# Mutations in a minibinder against an Amorphus thioesterase

Target, 4-hydroxybenzoyl-CoA thioesterase from Amorphus (possibly a single domain): MLEVQCEFQVDWSECDPATIVYNPNFYDWMERSINQLLDAAGTGIDKVLATDPDFRGVPLVKASADFHAPARFGDVLVRTCRIARLGRSSLDLEHRFFLGDTLIVEARQTRVWSGVDPDDRSRIRSRPIPDDVKSAFEADRVVRIRSITEG

Starting binder, 72 residues: SRPLEFDISVPSSIADAALASFQAALGGKAKAEKISDEDGMTRFRITLDEDASEDDAGKLWASMMSAFSRNQ

A model of the two together, with the target as the first chain:
Amino acid sequence: MLEVQCEFQVDWSECDPATIVYNPNFYDWMERSINQLLDAAGTGIDKVLATDPDFRGVPLVKASADFHAPARFGDVLVRTCRIARLGRSSLDLEHRFFLGDTLIVEARQTRVWSGVDPDDRSRIRSRPIPDDVKSAFEADRVVRIRSITEG
Amino acid sequence: SRPLEFDISVPSSIADAALASFQAALGGKAKAEKISDEDGMTRFRITLDEDASEDDAGKLWASMMSAFSRNQ
């Protein structure tokens, strides 16, 4: 199954310049990992929309997280995101965050490949994952992504 | 974004501080229910209200780290 890994630093961009209190946002980091996973599969949201304008992404339908230890401002973390299981339309994702060798946060998400409902264009519904996308997700690959500091 | 239900586990030693952090960060925009306390971990079920924003979801995750920080 496909996995992405990214090393990054917990930095000042997560804080208002007027505050010294740091509030790490693992939700935003998981969203970044999902976009990187889709890009690594050759199915980035922009690319899919270019060929199927009715595509509506991979909305979250279920989540859980285990918080074992803290992260602090200035820590260098590794985030990983992998396909744990594929259904017909569903993706089970496993997110892990490491400080050195220590697993500090582990999260699980179920997301659904979705598009415009052909019977009611104001709604979305699940769609089968396309076969080429499913093959890319099933590939036994680890893609290492360096966090870019230019912004 | 849409309302979400999250199951969140923390070390039981900080569970009271974690609950206080959720309530301070989210107030009336989230409900928290303790659903288990086993093997040194306390599990909460957190439900964001239908009118909660994406920023409110981010605040939920941030509040967990605040609970750890207060143990220093």

The site comprised an exposed target strand (Val61 to Phe67), helical residues including Phe26, Tyr27 and Met30, and adjoining loops. The binder's first strand paired with the target strand, while its second helix lay against the aromatic residues. All structures were computed, and every statement about binding rests on prediction rather than measurement.

Each design was made from, and compared with, the best so far, called the working design. Mutated residues are always the binder's.

## Arginine in place of Gln72

This mutation was predicted to be deleterious. The terminal glutamine had no consistent partner, whereas arginine reached target Val21. The binder shifted, however, losing contacts with target Leu60, Tyr27 and Phe67, which probably outweighed the gain.

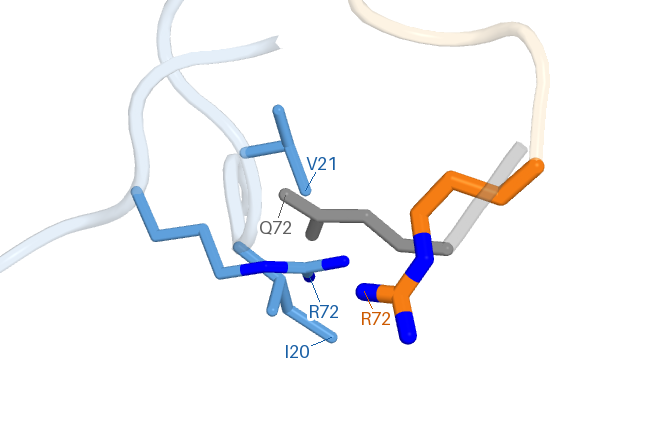
Arginine (orange) in place of Gln72 (gray, overlaid on the new pose), with target Ile20, Val21 and Arg72 in blue. Only one of the repeated predictions is pictured each time, with dashes for its possible hydrogen bonds; the text counts only contacts that most of the models share.

## Lysine in place of Met65

Predicted binding was much weaker. Methionine, in the second helix, had nestled among target Pro24, Phe26, Phe67, Pro70 and Ala71. Lysine touched only target Asn25, and the binder moved. This nonpolar patch probably could not accommodate a charge.

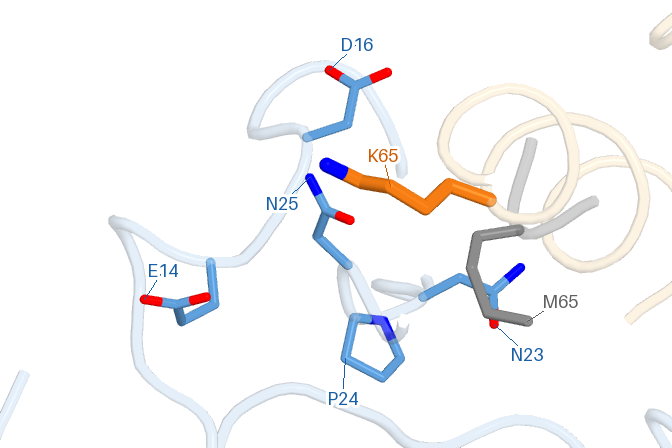
Lysine in place of Met65 (overlaid on the new pose), with target Glu14, Asp16, Asn23, Pro24 and Asn25.

## Aspartate in place of Ser53

The predicted effect was neutral. Neither residue at this loop position engaged the target consistently. A hydrogen bond appeared between binder Gln72 and target Arg72, but the starting sequence remained the working design.

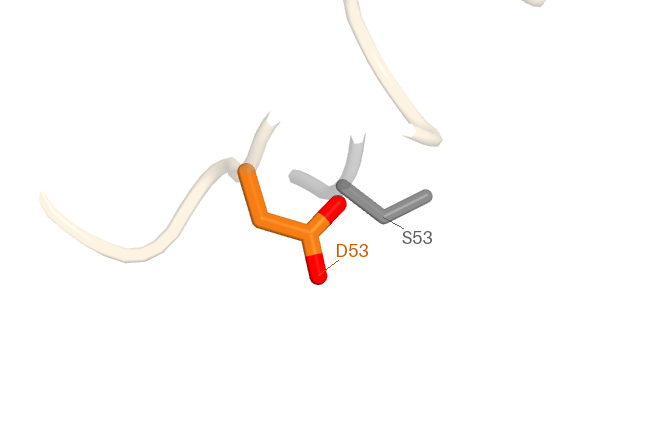
Aspartate in place of Ser53, with no target residue near enough to show.

## Isoleucine in place of Val10

The modelled interface deteriorated. Both residues, in the first strand, only grazed target Phe67. Binder Gln72 gained contact with target Pro70, while binder Leu4 left target Leu60. The local contacts did not explain the outcome.

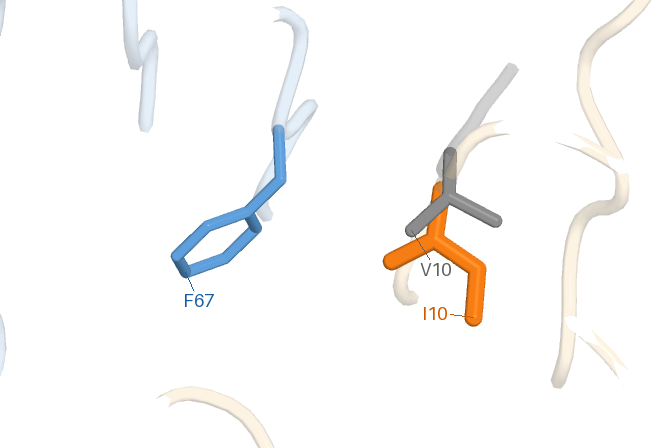
Isoleucine in place of Val10, beside target Phe67.

## Arginine in place of Met65 and glutamate in place of Gln72

The pair was predicted to impair binding severely, and no reliable binding mode emerged. The mutations were not separated, although the lysine result suggested that a charge replacing methionine against target Phe26 and Phe67 contributed.

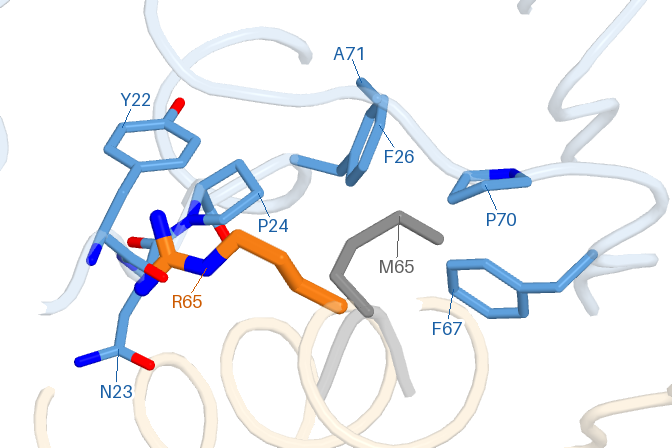
Arginine in place of Met65, overlaid on the earlier pose, with target Tyr22, Asn23, Pro24, Phe26, Phe67, Pro70 and Ala71.

## Lysine in place of Ser9 and threonine in place of Met65

The predicted effect was negative. Lysine kept the backbone hydrogen bonds to target Ala65 and Phe67 and exchanged serine's hydrogen bond to target Asp66 for a salt bridge. Threonine touched target Asn23, Phe26 and Phe67 but lost Pro24, Pro70 and Ala71. Its shorter reach was a plausible cause, though neither mutation was tested alone.

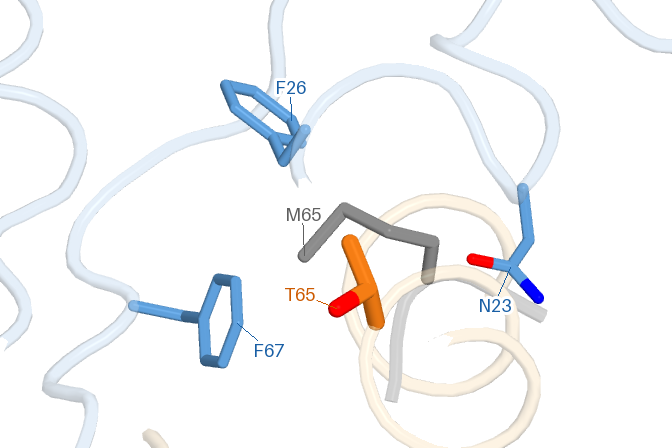
Threonine in place of Met65 (overlaid on the new pose), with target Asn23, Phe26 and Phe67.

## Leucine in place of Asp7 and isoleucine in place of Trp61

Together these gave weaker predicted binding. Leucine preserved the backbone pairing with target Ala63 and Ala65. In the second helix, tryptophan had contacted target Tyr27, Met30, Ala65 and Phe67; isoleucine added Phe26 but lost Met30 and Ala65. It may have underfilled this pocket, although its effect was not isolated.

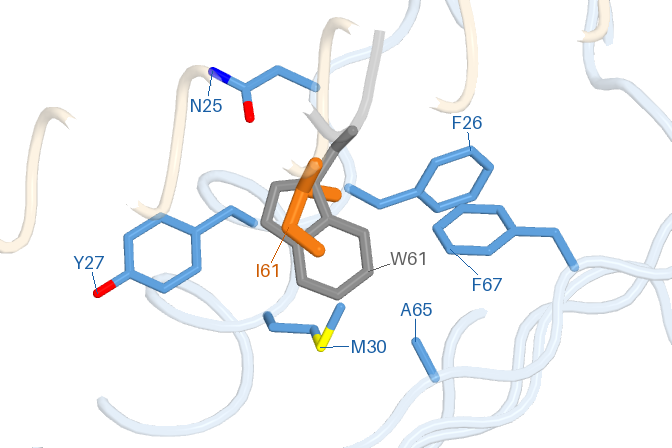
Isoleucine in place of Trp61, with target Asn25, Phe26, Tyr27, Met30, Ala65 and Phe67.

## Proline in place of Asp7

Proline was predicted to impair binding. The backbone hydrogen bond to target Ala65 survived, but that to Ala63 disappeared, and other contacts rearranged. Proline has no amide hydrogen to donate, which probably compromised the strand pairing.

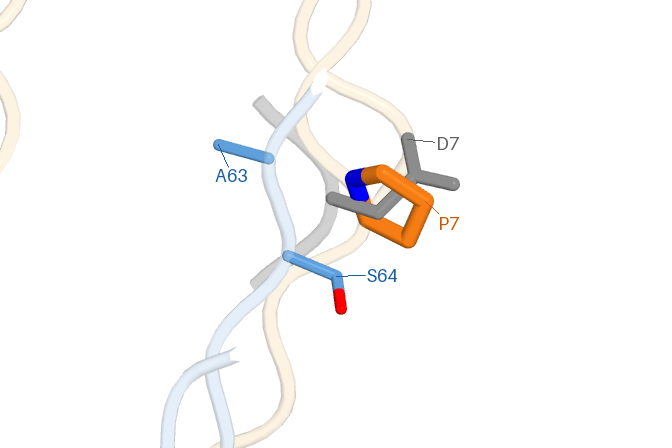
Proline in place of Asp7, with target Ala63 and Ser64.

## Glutamate in place of Val10

The predicted effect was strongly negative, leaving no dependable model of the complex. Valine's marginal contact with target Phe67 did not explain this. Since isoleucine had also fared poorly, the position may have had room only for a small side chain.

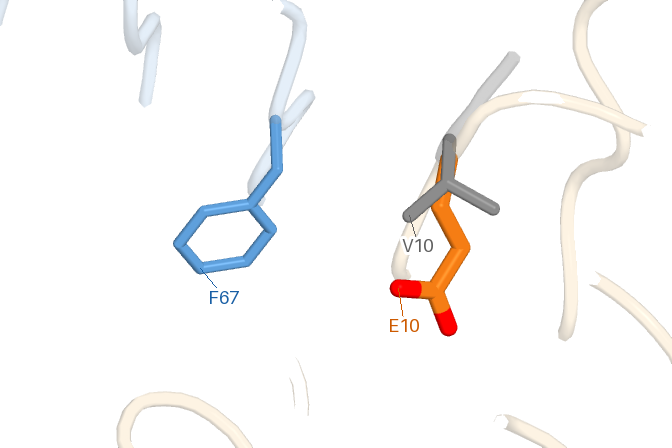
Glutamate in place of Val10, beside target Phe67.

## Phenylalanine in place of Trp61

The modelled interface improved, and this became the working design. Phenylalanine retained tryptophan's contacts with target Tyr27, Met30, Ala65 and Phe67. Its single ring may have fitted more comfortably while still spanning the pocket, unlike isoleucine; the contacts alone did not explain the gain.

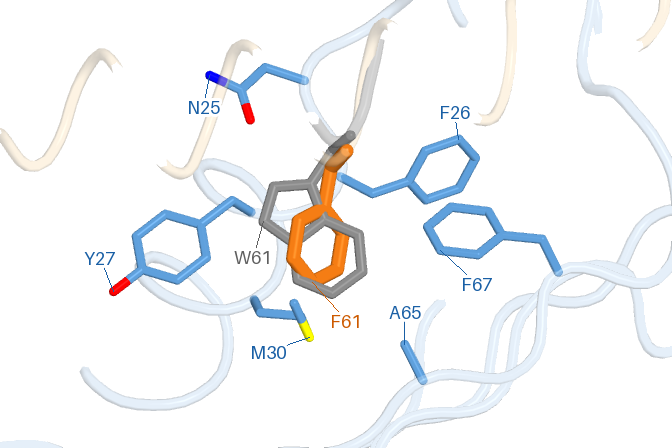
Phenylalanine in place of Trp61, with target Asn25, Phe26, Tyr27, Met30, Ala65 and Phe67.

## Isoleucine in place of Asp7

This mutation was predicted to be neutral and was not retained. Like aspartate, isoleucine paired with target Ala63 and Ala65 and rested against Ser64. The position apparently contributed mainly through its backbone.

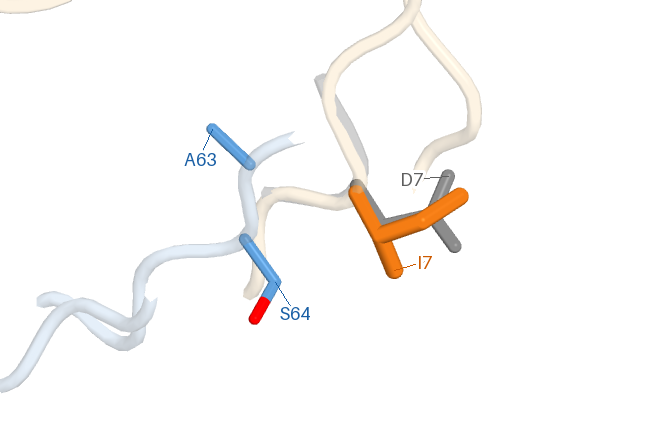
Isoleucine in place of Asp7, with target Ala63 and Ser64.

## Lysine in place of Glu54 and arginine in place of Met64

Predicted binding was far weaker, with no credible docked arrangement. Both positions lay in the second helix, Glu54 near the like-charged target Glu31 and Met64 against target Phe67. Lysine might have relieved repulsion, whereas arginine put a charge at a nonpolar contact. The latter seemed the likelier cause, but this was untested.

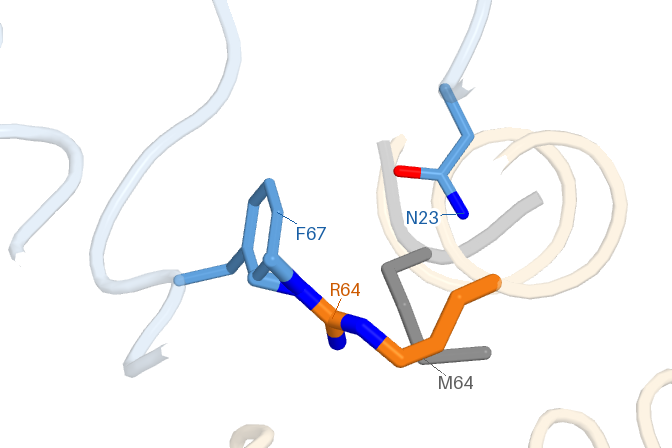
Arginine in place of Met64, with target Asn23 and Phe67.

## Serine in place of Pro11

The modelled interface deteriorated markedly. Proline, in the first strand, had brushed target Phe67 and His68. Serine made no lasting contact, and binder Met65 lost target Pro70. These changes seemed too small to explain the result; proline's rigidity may have mattered.

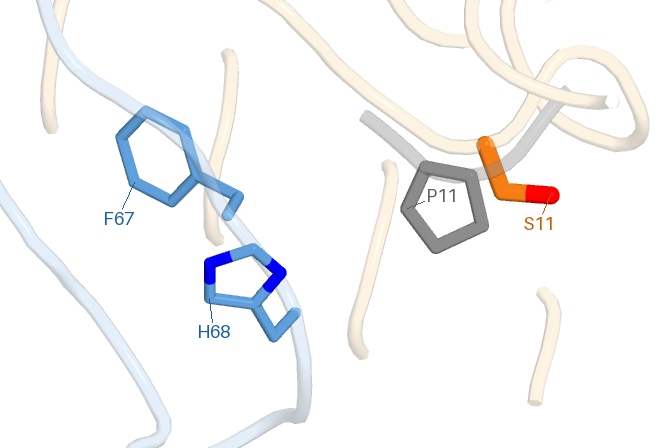
Serine in place of Pro11, with target Phe67 and His68.

## Arginine in place of Met41

Arginine was predicted to be beneficial and joined Phe61 in the working design. Methionine, in the third strand, had only skimmed target Phe67 and His68. Arginine hydrogen-bonded to His68 and the Phe67 backbone, and binder Met65 regained contact with target Pro24. A long hydrogen-bond donor apparently suited this polar rim.

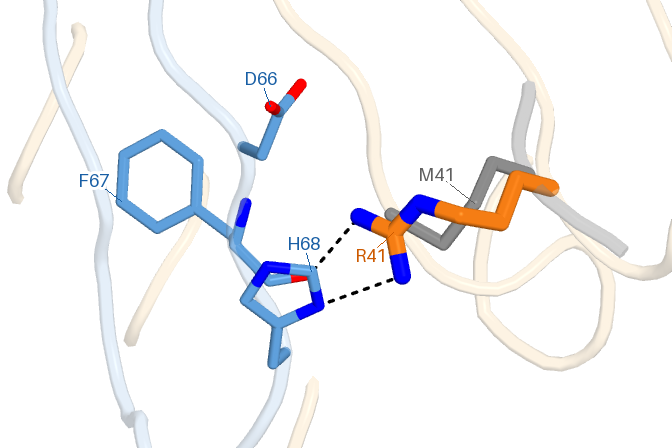
Arginine in place of Met41, with target Asp66, Phe67 and His68.

## Isoleucine in place of Ala57

Predicted binding was essentially unchanged, so alanine stayed. Both residues, in the second helix, lay against target Tyr27, and the larger side chain found no additional partner.

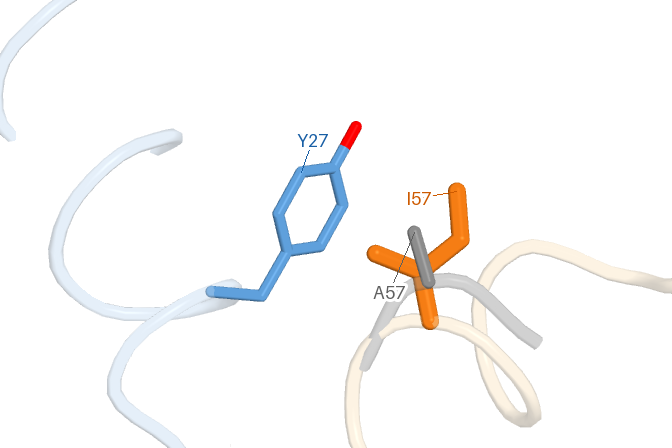
Isoleucine in place of Ala57, beside target Tyr27.

## Isoleucine in place of both Phe6 and Ala57

The predicted effect was positive, and both mutations entered the working design. In the first strand, Ile6 kept phenylalanine's contact with target Ala63 but gave up Leu60. Ile57 again met target Tyr27. Binder Leu4 gained target Val61, and binder Glu54 hydrogen-bonded to Tyr27. Because Ile57 alone had been neutral, the gain pointed to Ile6, possibly in combination with it. A smaller, β-branched residue may have let the strand settle more closely.

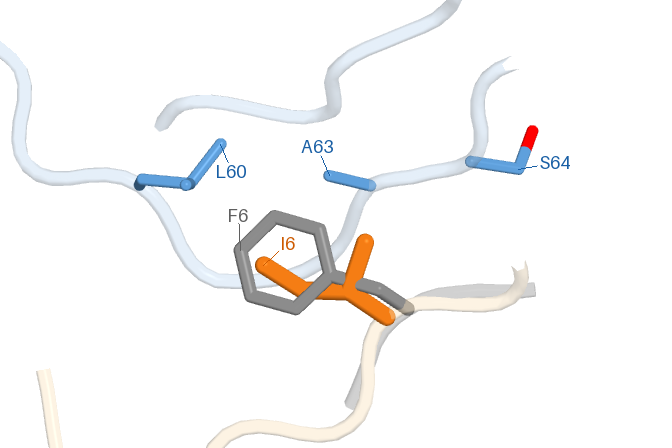
Isoleucine in place of Phe6, with target Leu60, Ala63 and Ser64.

## Asparagine in place of Glu54

The mutation was predicted to be neutral and was not kept. Asparagine still touched target Tyr27 but lost the hydrogen bond to it, while removing the negative charge near target Glu31. These effects may have cancelled.

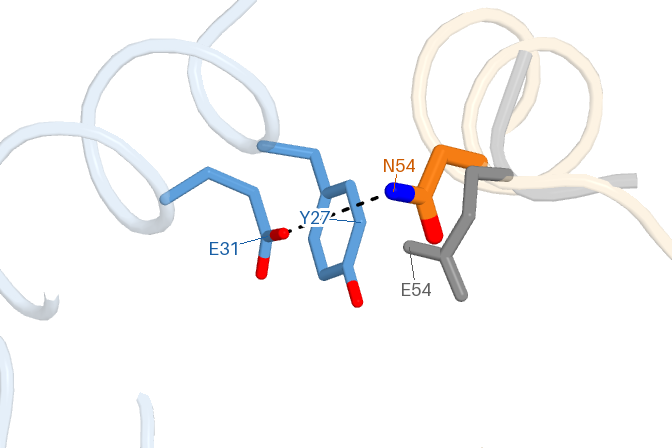
Asparagine in place of Glu54, with target Tyr27 and Glu31.

## The resulting design

The best design carried Ile6, Arg41, Ile57 and Phe61. Its interface was modelled with confidence, and its predicted binding was much stronger than that of the starting binder.

Final sequence: SRPLEIDISVPSSIADAALASFQAALGGKAKAEKISDEDGRTRFRITLDEDASEDDIGKLFASMMSAFSRNQ

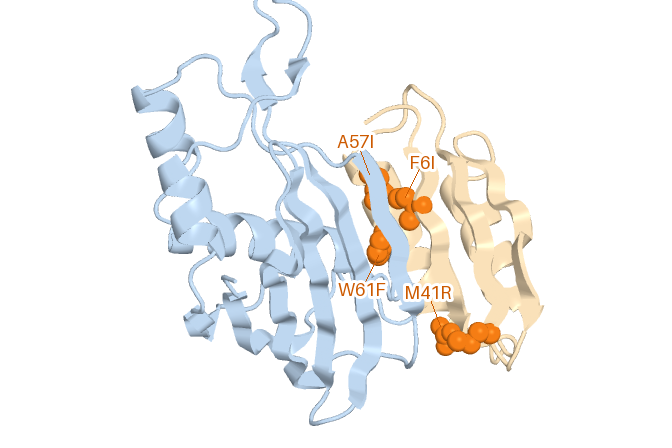
The final complex, with the target pale blue, the binder pale orange and the mutated side chains as orange spheres.

## What the predictions favored

The predictions favored a binder strand paired, through positions 7 and 9, with the backbone of target Ala63, Ala65 and Phe67. Aspartate or isoleucine served at position 7, and isoleucine was preferred at 6 when accompanied by Ile57.

Beside this strand, binder Ile8, Phe61, Met64, Met65 and Phe68 formed a nonpolar cluster around target Phe67. Position 61 did best with a single aromatic ring, and position 65 with long, flexible methionine. Polar side chains suited the rim, where binder Arg41 bonded to target His68 and the Phe67 backbone, and binder Ser9 and Arg43 engaged target Asp66.

The predictions disfavored proline at binder position 7, arginine at 72, and the tested replacements of Val10 and Pro11, despite their slight contacts. Every design with a charge at position 64 or 65 had far weaker predicted binding, although only lysine at 65 was tested alone.